# Mutations of a helical minibinder against a phage tail tube protein

The starting design was an 86-residue helical minibinder, modelled lying along a strand and neighbouring loops of a phage tail tube protein from Xanthomonadaceae. No design described here was made or assayed, so every structure and every effect on binding is a computed prediction.

Target sequence: MANPLKRMGKATIKVGDVTVESMPGATLSPGGIARTTVNGANKVLGFTETPAPSHLEFSVAVKRGFQPSSLHTDNASIVFTTDTGQVYTISNAWSLNAPNMDSGAGTAAYVFEGPEATEVVG

Starting binder sequence: DKKIFKKLYKAYSKIYKKFKKLLKKADKEDKKVIEETLKYIKQDMNVIDLKIKNGGNPPKSMIEYYKENLKIFEKSLKLLEKVISQ

Here is the predicted structure of the unmutated complex.
Amino acid sequence: MANPLKRMGKATIKVGDVTVESMPGATLSPGGIARTTVNGANKVLGFTETPAPSHLEFSVAVKRGFQPSSLHTDNASIVFTTDTGQVYTISNAWSLNAPNMDSGAGTAAYVFEGPEATEVVG
Amino acid sequence: DKKIFKKLYKAYSKIYKKFKKLLKKADKEDKKVIEETLKYIKQDMNVIDLKIKNGGNPPKSMIEYYKENLKIFEKSLKLLEKVISQ
């Protein structure tokens, strides 16, 4: 019997050579450059740009033998795959914080940032 | 390394102040643009500061990302100075 709640909201996350399945609720903001038009009296004079990094938050269950520090790394290639099949990559990501351990939930939380994430189309 | 990030933070602080100064001269629409830009500059400064305080060496990719962002903010400042200051 197929599980009707089969991994709702879970994501597969590869950080370097380590692949984990996240708890539900992982989020990815792809980042990129926002542009805002700057006008003169009667014409567009240009636009300003505001860059935002990619931002990835996820938690994993901490099981016997899992080392939370194994995902706390810099200069990592990340592949974020949603449970509905969308794939994003972040080249050269960095850990923003040390893992945040939650003993009550039995999880470790991670935050990565990097250059704009790229959707893998295909 | 840490020295590069400390210099980068100082450069960010300088451009932040220049945008704040420009904000006082801007009309209502330009104030909105400057305020949004200041938010992003401050977010970058907070991340850089956090990395400095945590004592680790920033990875090269992180350094290059924030250096490139600074260039983007400098370009935006030049445009806004031209628009506002004539």

Helix 3 of the binder supplied most of the interface. At its N-terminal end, binder S61, M62 and Y65 met a target patch comprising N92, W94, P53 and P115. In the middle, binder N69, I72 and F73 gathered around target P51, and binder S76 hydrogen-bonded to the backbone of target E49. At the far end, binder L79, L80 and V83 covered target V38 and its neighbours. Helix 2 added V33 against target T48 and Y40 against target T50, P51 and A52, while K51 of that helix and P59 of the following loop reached target D74.

Each candidate was compared with the working design, meaning the best one up to that point. All mutations were in the binder.

## The start of helix 3 and target W94

S61→P was predicted to be advantageous and became the working design. The serine had touched target N92 and hydrogen-bonded to its backbone, whereas the proline lay against target N75 and W94. Binder P59 also reached W94, although binder Y40 left target A52. Proline fits well at the start of a helix, and its rigid ring against the tryptophan plausibly outweighed the lost hydrogen bond.

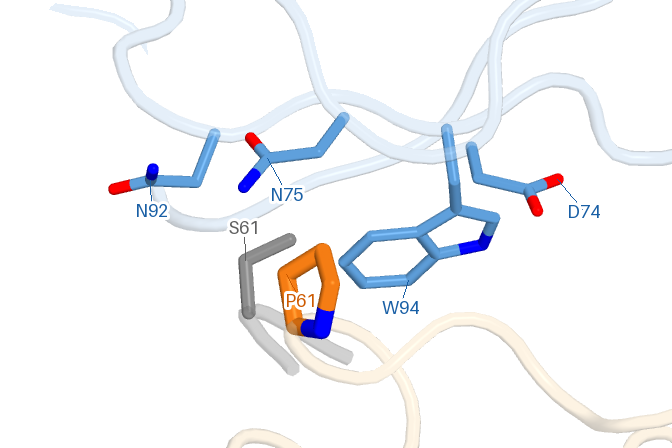
S61→P near target D74, N75, N92 and W94, with the old side chain in gray, the new one in orange and target residues in blue. The close-ups each come from a single predicted structure, whose polar contacts are dashed; the text follows the consensus of the predictions, so the two can differ.

With P61→L, the modelled interaction became weaker. Leucine kept target N75 and W94 and added N92, while binder Y66 gained a hydrogen bond to target E113. However, binder Y40 shifted from target P51 to A52, and binder Y65 lost target P115. The longer side chain may have nudged the binder out of position.

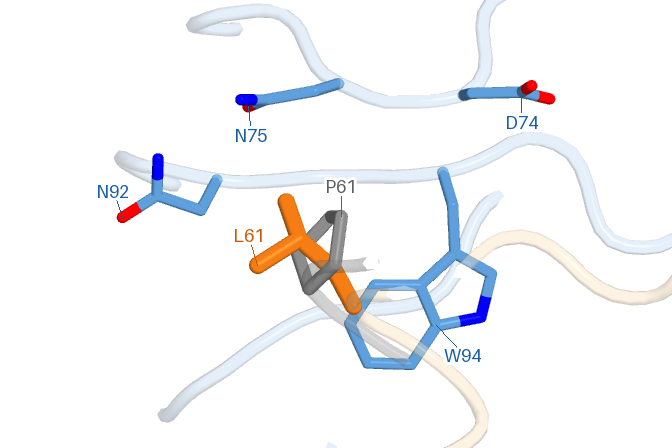
P61→L beside target D74, N75, N92 and W94.

Y66→W was predicted to be severely damaging. The tyrosine had only grazed target W94 and E113, yet with tryptophan the binder could not be placed reliably. There may have been too little room for the larger ring.

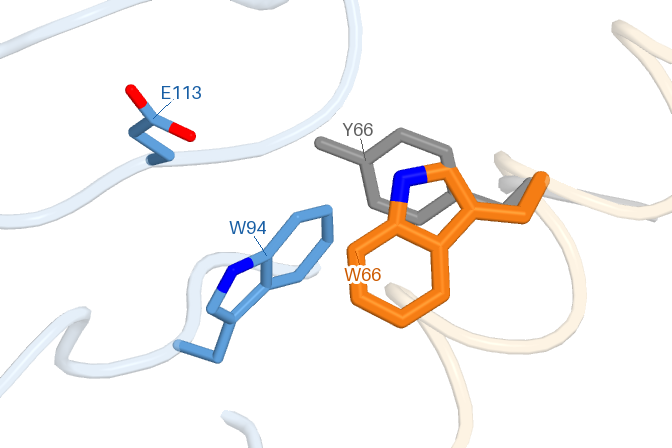
Y66→W, overlaid on the earlier design's pose, with target W94 and E113.

P59→N was inferior by the score. This loop proline had rested on target D74 and W94. Asparagine stayed on D74 and hydrogen-bonded to its backbone but gave up W94, and binder Y40 lost target P51. Here too, a proline against the tryptophan appeared more useful than a backbone hydrogen bond.

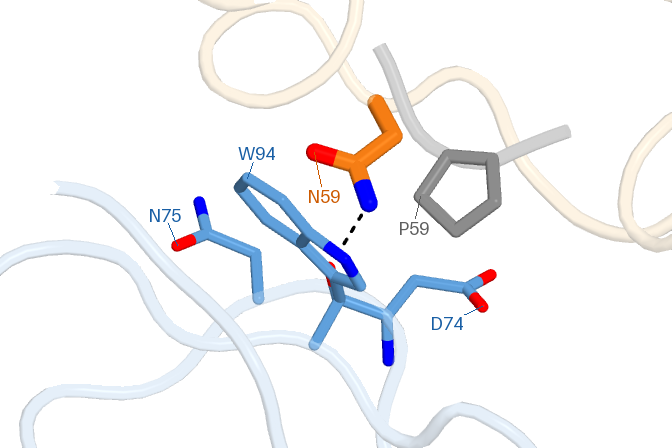
P59→N with target D74, N75 and W94.

The pair V33→L + P61→A weakened the modelled interaction. On helix 2, position 33 moved from target T48 to T36, and A61 touched target N92 instead of N75 and W94. Binder K51 formed a salt bridge with target D74, but binder P59 lost target W94 and binder Y40 lost target P51. Reduced coverage of W94 was a plausible cause, though either mutation could have contributed.

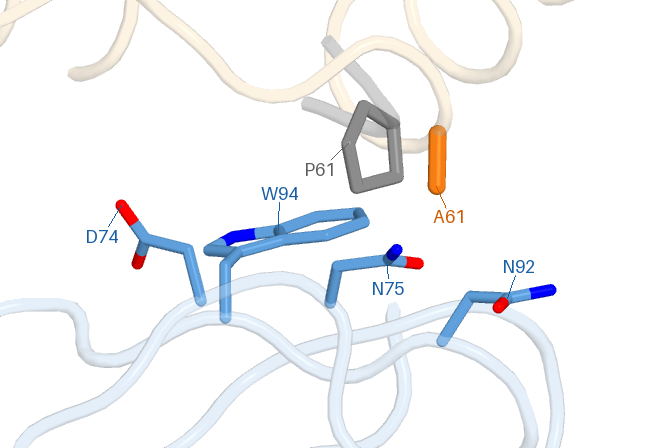
P61→A among target D74, N75, N92 and W94.

## Helix 3 from target W94 to V38

By the score, I72→V was inferior to the working design. Isoleucine had spanned target E49 and P51 from the middle of helix 3. Valine, one carbon smaller, reached only E49, and binder Y40 also came away from P51. The extra length seemed necessary to complete the nonpolar packing around that proline.

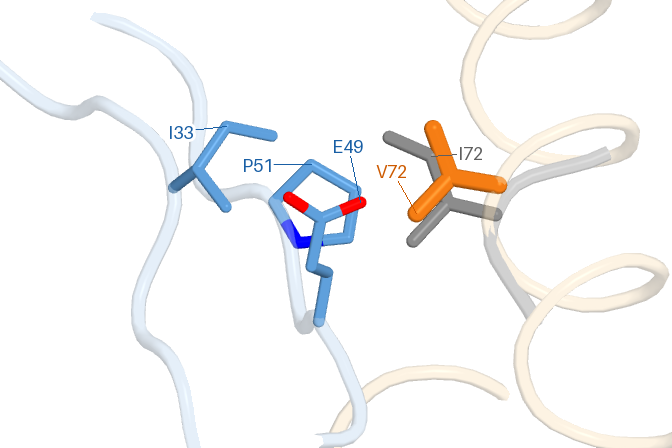
I72→V near target I33, E49 and P51.

The candidate N69→Y was far inferior by the score. Asparagine had sat against target P51, and the tyrosine variant yielded no dependable binding arrangement. An aromatic ring can stack well on proline, but this position probably lay too close to the target to accept one.

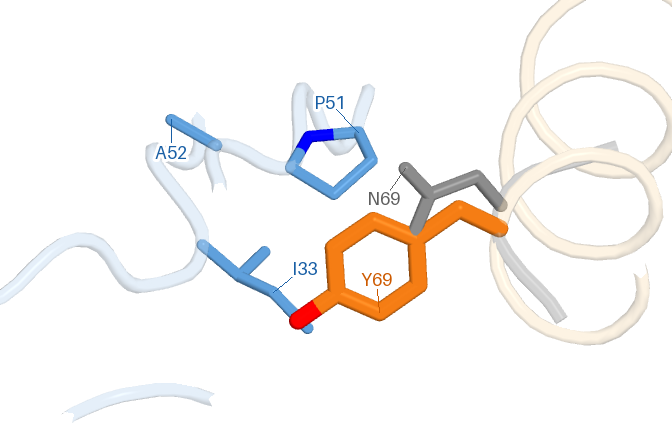
N69→Y beside target I33, P51 and A52.

F73→P was predicted to be damaging. The phenylalanine had covered target P51, whereas proline made no consistent contact. Hydrogen bonds from binder Y65 and S76 to the backbones of target A52 and E49, respectively, also disappeared. Unlike position 61, position 73 lay mid-helix, where proline interrupts backbone hydrogen bonding and may have distorted the binding face.

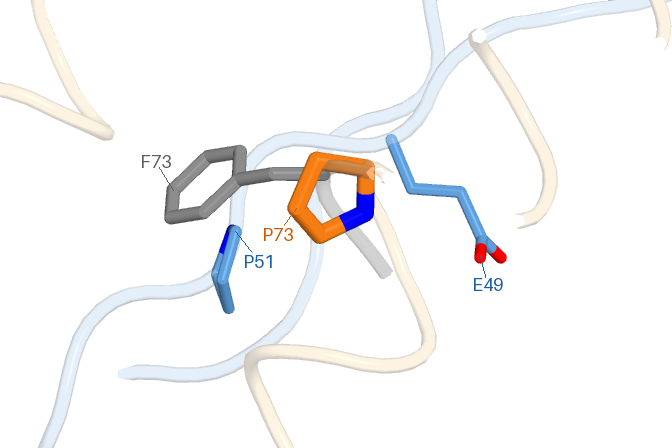
F73→P with target E49 and P51.

For M62→Y, the modelled interaction was much weaker. Methionine had lain on target W94, and after the change no trustworthy complex was obtained. A flexible side chain can adapt to the tryptophan surface in ways that a rigid, bulky ring presumably could not.

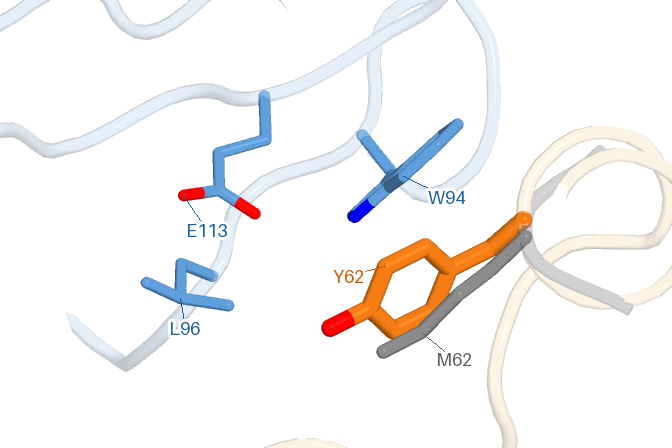
M62→Y, overlaid on the earlier design's pose, near target W94, L96 and E113.

N69→D + L80→R was predicted to be highly damaging. Binder N69 had contacted target P51, and binder L80 had contacted target V38 and T48; the double mutant's position on the target was uncertain. Both mutations put charge into largely nonpolar packing, which may have been costly, but their effects could not be separated.

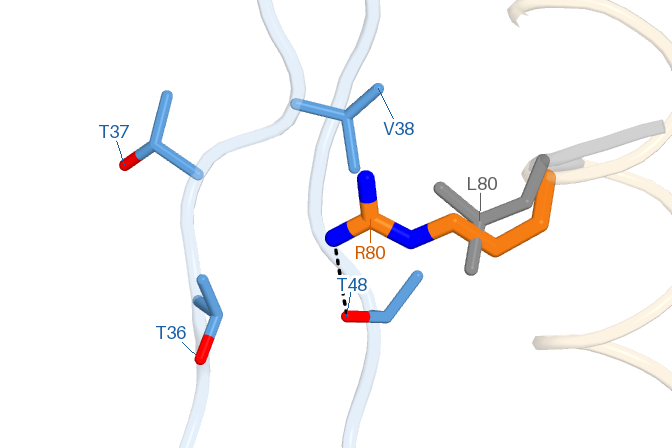
L80→R near target T36, T37, V38 and T48.

## The target strand and the end of helix 2

S76→N strengthened the modelled interaction and was carried forward alongside P61. Like serine, asparagine lay against target T48 and hydrogen-bonded to the backbone of target E49. The unchanged contacts did not explain the gain, although the longer amide might have met the strand with better geometry.

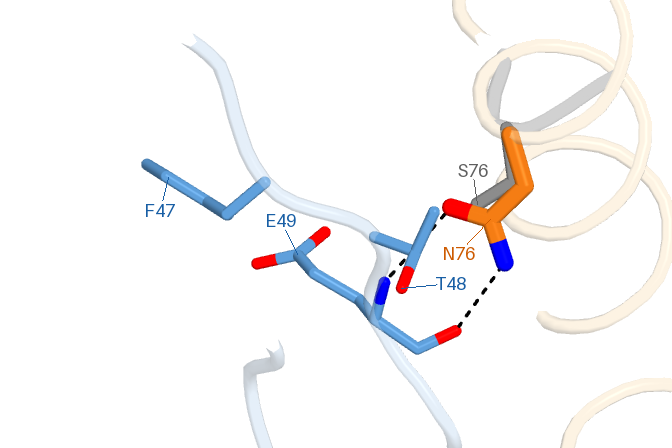
S76→N against target F47, T48 and E49.

N54→Q + N57→R was superior by the score, and both mutations entered the working design. Neither asparagine had consistently touched the target. Q54, near the end of helix 2, now hydrogen-bonded to target N97, while R57 in the loop remained without a stable partner. The longer reach of glutamine offered a likely explanation, but neither mutation was examined alone.

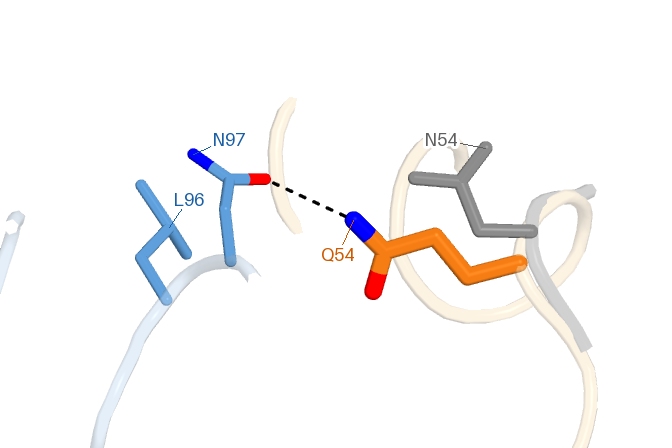
N54→Q with target L96 and N97.

K51→F + L79→F made the modelled interaction much weaker. On helix 2, F51 settled against target L96, which the lysine had only brushed. F79 kept the leucine's partners, target V38, G46 and F47, and added L45 and T48. Binder V33 and P61 also picked up target V38 and N92, respectively. Yet binder Q54 lost its hydrogen bond to target N97, binder P59 lost target W94, and binder Y65 lost target P115. The added bulk may have bought local packing at the expense of the overall fit.

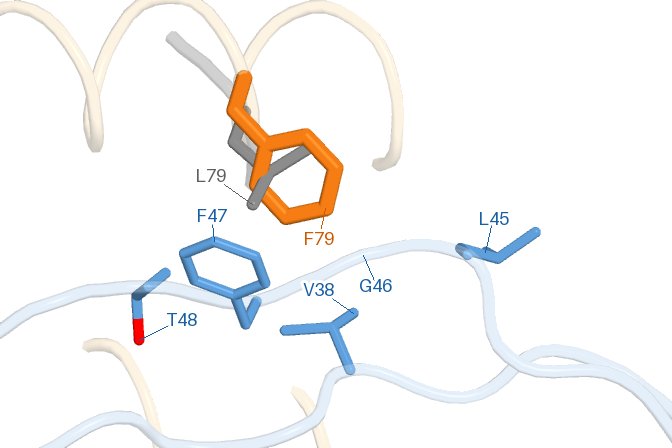
L79→F among target V38, L45, G46, F47 and T48.

## The centre and flanks of the interface

Y66→F + N69→F was markedly inferior by the score. F66 remained at the fringe of target W94 and E113, while F69 extended from target P51 onto A52 and P53. Binder Y65 traded its backbone hydrogen bond with target A52 for one with target E116, and binder K51 bonded to the backbone of target S95. Binder Y40 lost target P51. The rearrangement was consistent with crowding at position 69, as suspected for tyrosine, although losing the Y66 hydroxyl could also have mattered.

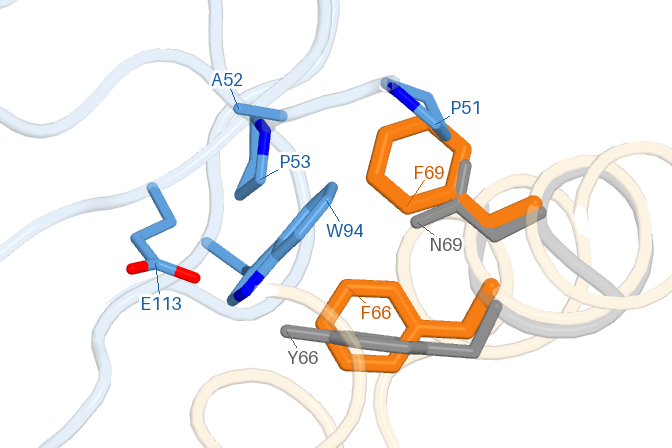
N69→F and Y66→F with target P51, A52, P53, W94 and E113.

L50→H + M62→L was predicted to be strongly damaging. L50 on helix 2 had packed against target L96, and binder M62 against target W94. With both replaced, the binder had no reliable placement. A more polar ring at position 50, a branched side chain at 62, or both may have spoiled this hydrophobic patch.

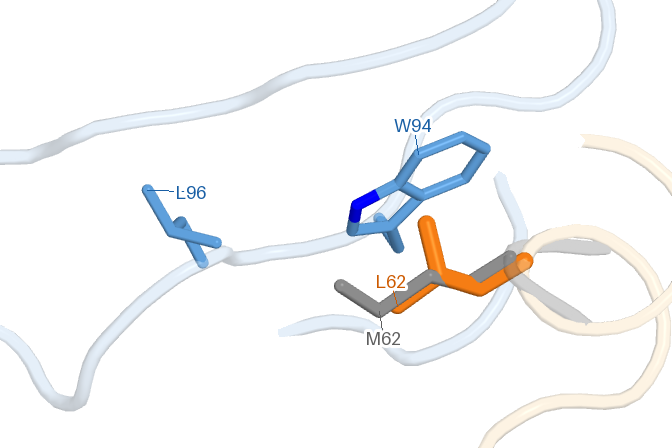
M62→L, overlaid on the earlier design's pose, beside target W94 and L96.

The modelled interaction weakened with V33→I + L79→H. Binder I33 retained target T48 and added T36, but binder H79 kept only target V38, losing G46 and F47. Histidine probably covered this nonpolar surface less well than leucine, though the pairing left the cause unresolved.

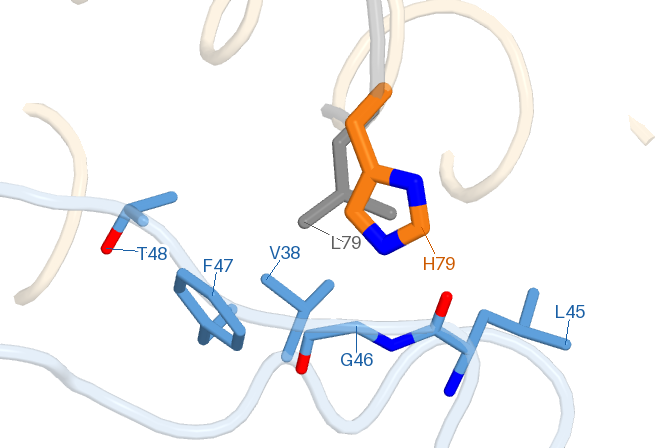
L79→H near target V38, L45, G46, F47 and T48.

Y66→R proved inferior by the score. Arginine formed a salt bridge with target E113, where tyrosine had only skimmed E113 and W94, so the contacts alone did not account for the result. Exposed salt bridges often contribute little, and the tyrosine may have helped support the binder's own structure.

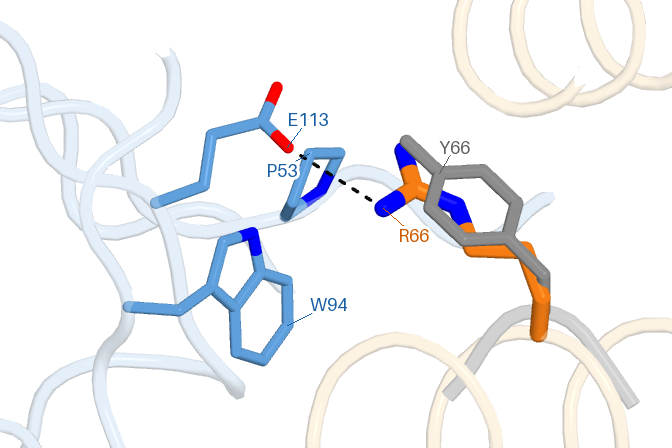
Y66→R with target P53, W94 and E113.

For F73→P + V83→M, the predicted effect was damaging. Proline again abandoned target P51, and binder Y65 again lost its hydrogen bond to the backbone of target A52. Near the binder's C-terminus, M83 touched target V38 as valine had. A new hydrogen bond from binder E36 to target T36, and contact between binder L79 and target L45, did not compensate. Since F73→P had also been inferior alone, it was the likelier cause.

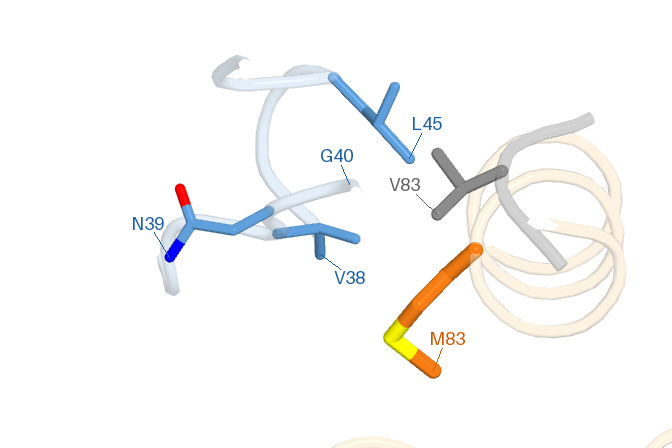
V83→M beside target V38, N39, G40 and L45.

L50→A + L79→Y greatly weakened the modelled interaction. Binder A50 no longer held target L96, and binder Y79 kept target V38 and G46 but lost F47. Binder V33 gained contact with target V38 while binder V83 lost it. Packing thus thinned at both ends of the interface, and neither mutation could be assigned sole responsibility.

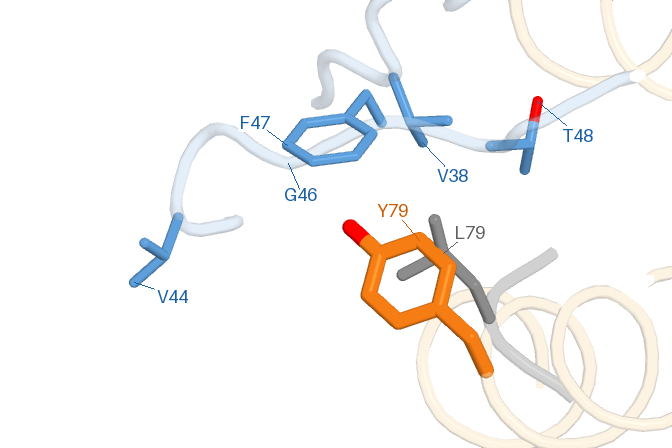
L79→Y among target V38, V44, G46, F47 and T48.

## What the predictions favored at this site

The best design carried N54→Q + N57→R + S61→P + S76→N. It was far superior to the starting design by the score, and its interface was predicted with confidence.

Final binder sequence: DKKIFKKLYKAYSKIYKKFKKLLKKADKEDKKVIEETLKYIKQDMNVIDLKIKQGGRPPKPMIEYYKENLKIFEKNLKLLEKVISQ

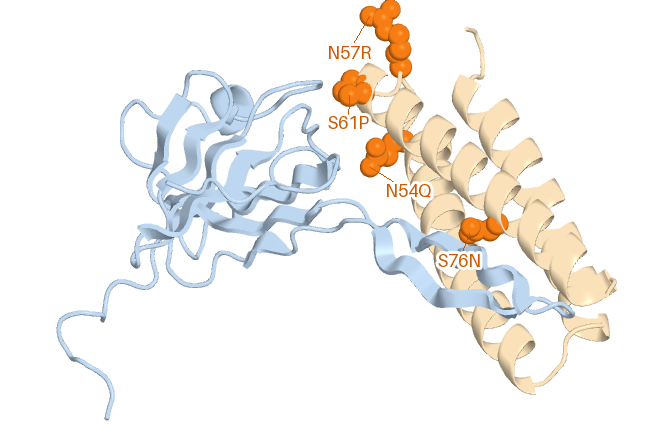
The final complex, with the target in pale blue, the binder in pale orange and side chains that differ from the start as orange spheres.

The predictions favored a closely fitted, mostly nonpolar face on helix 3. Target W94 was best covered by binder prolines at 59 and 61, a flexible methionine at 62 and the ring of Y65. Target P51 was best enclosed by binder Y40, a compact N69, the full length of I72 and an aromatic F73. Aliphatic residues at binder positions 79, 80 and 83 suited target V38, as binder L50 suited target L96 and binder V33 suited target T48, although these positions were changed only in pairs.

The favored polar contacts were neutral hydrogen bonds: binder N76 to the backbone of target E49, binder Y65 to the backbone of target A52 and, with less certain credit, binder Q54 to target N97. Tyrosine remained the preferred residue at binder position 66 despite its marginal contact.

The predictions argued against aromatic rings at binder positions 62 and 69, shortening I72, and proline in the middle of helix 3. More tentatively, they disfavored rings at 79 and charges at 69 or 80. Extra packing or a new salt bridge was not enough to improve a candidate, particularly when the existing fit around target W94 and P51 was disturbed.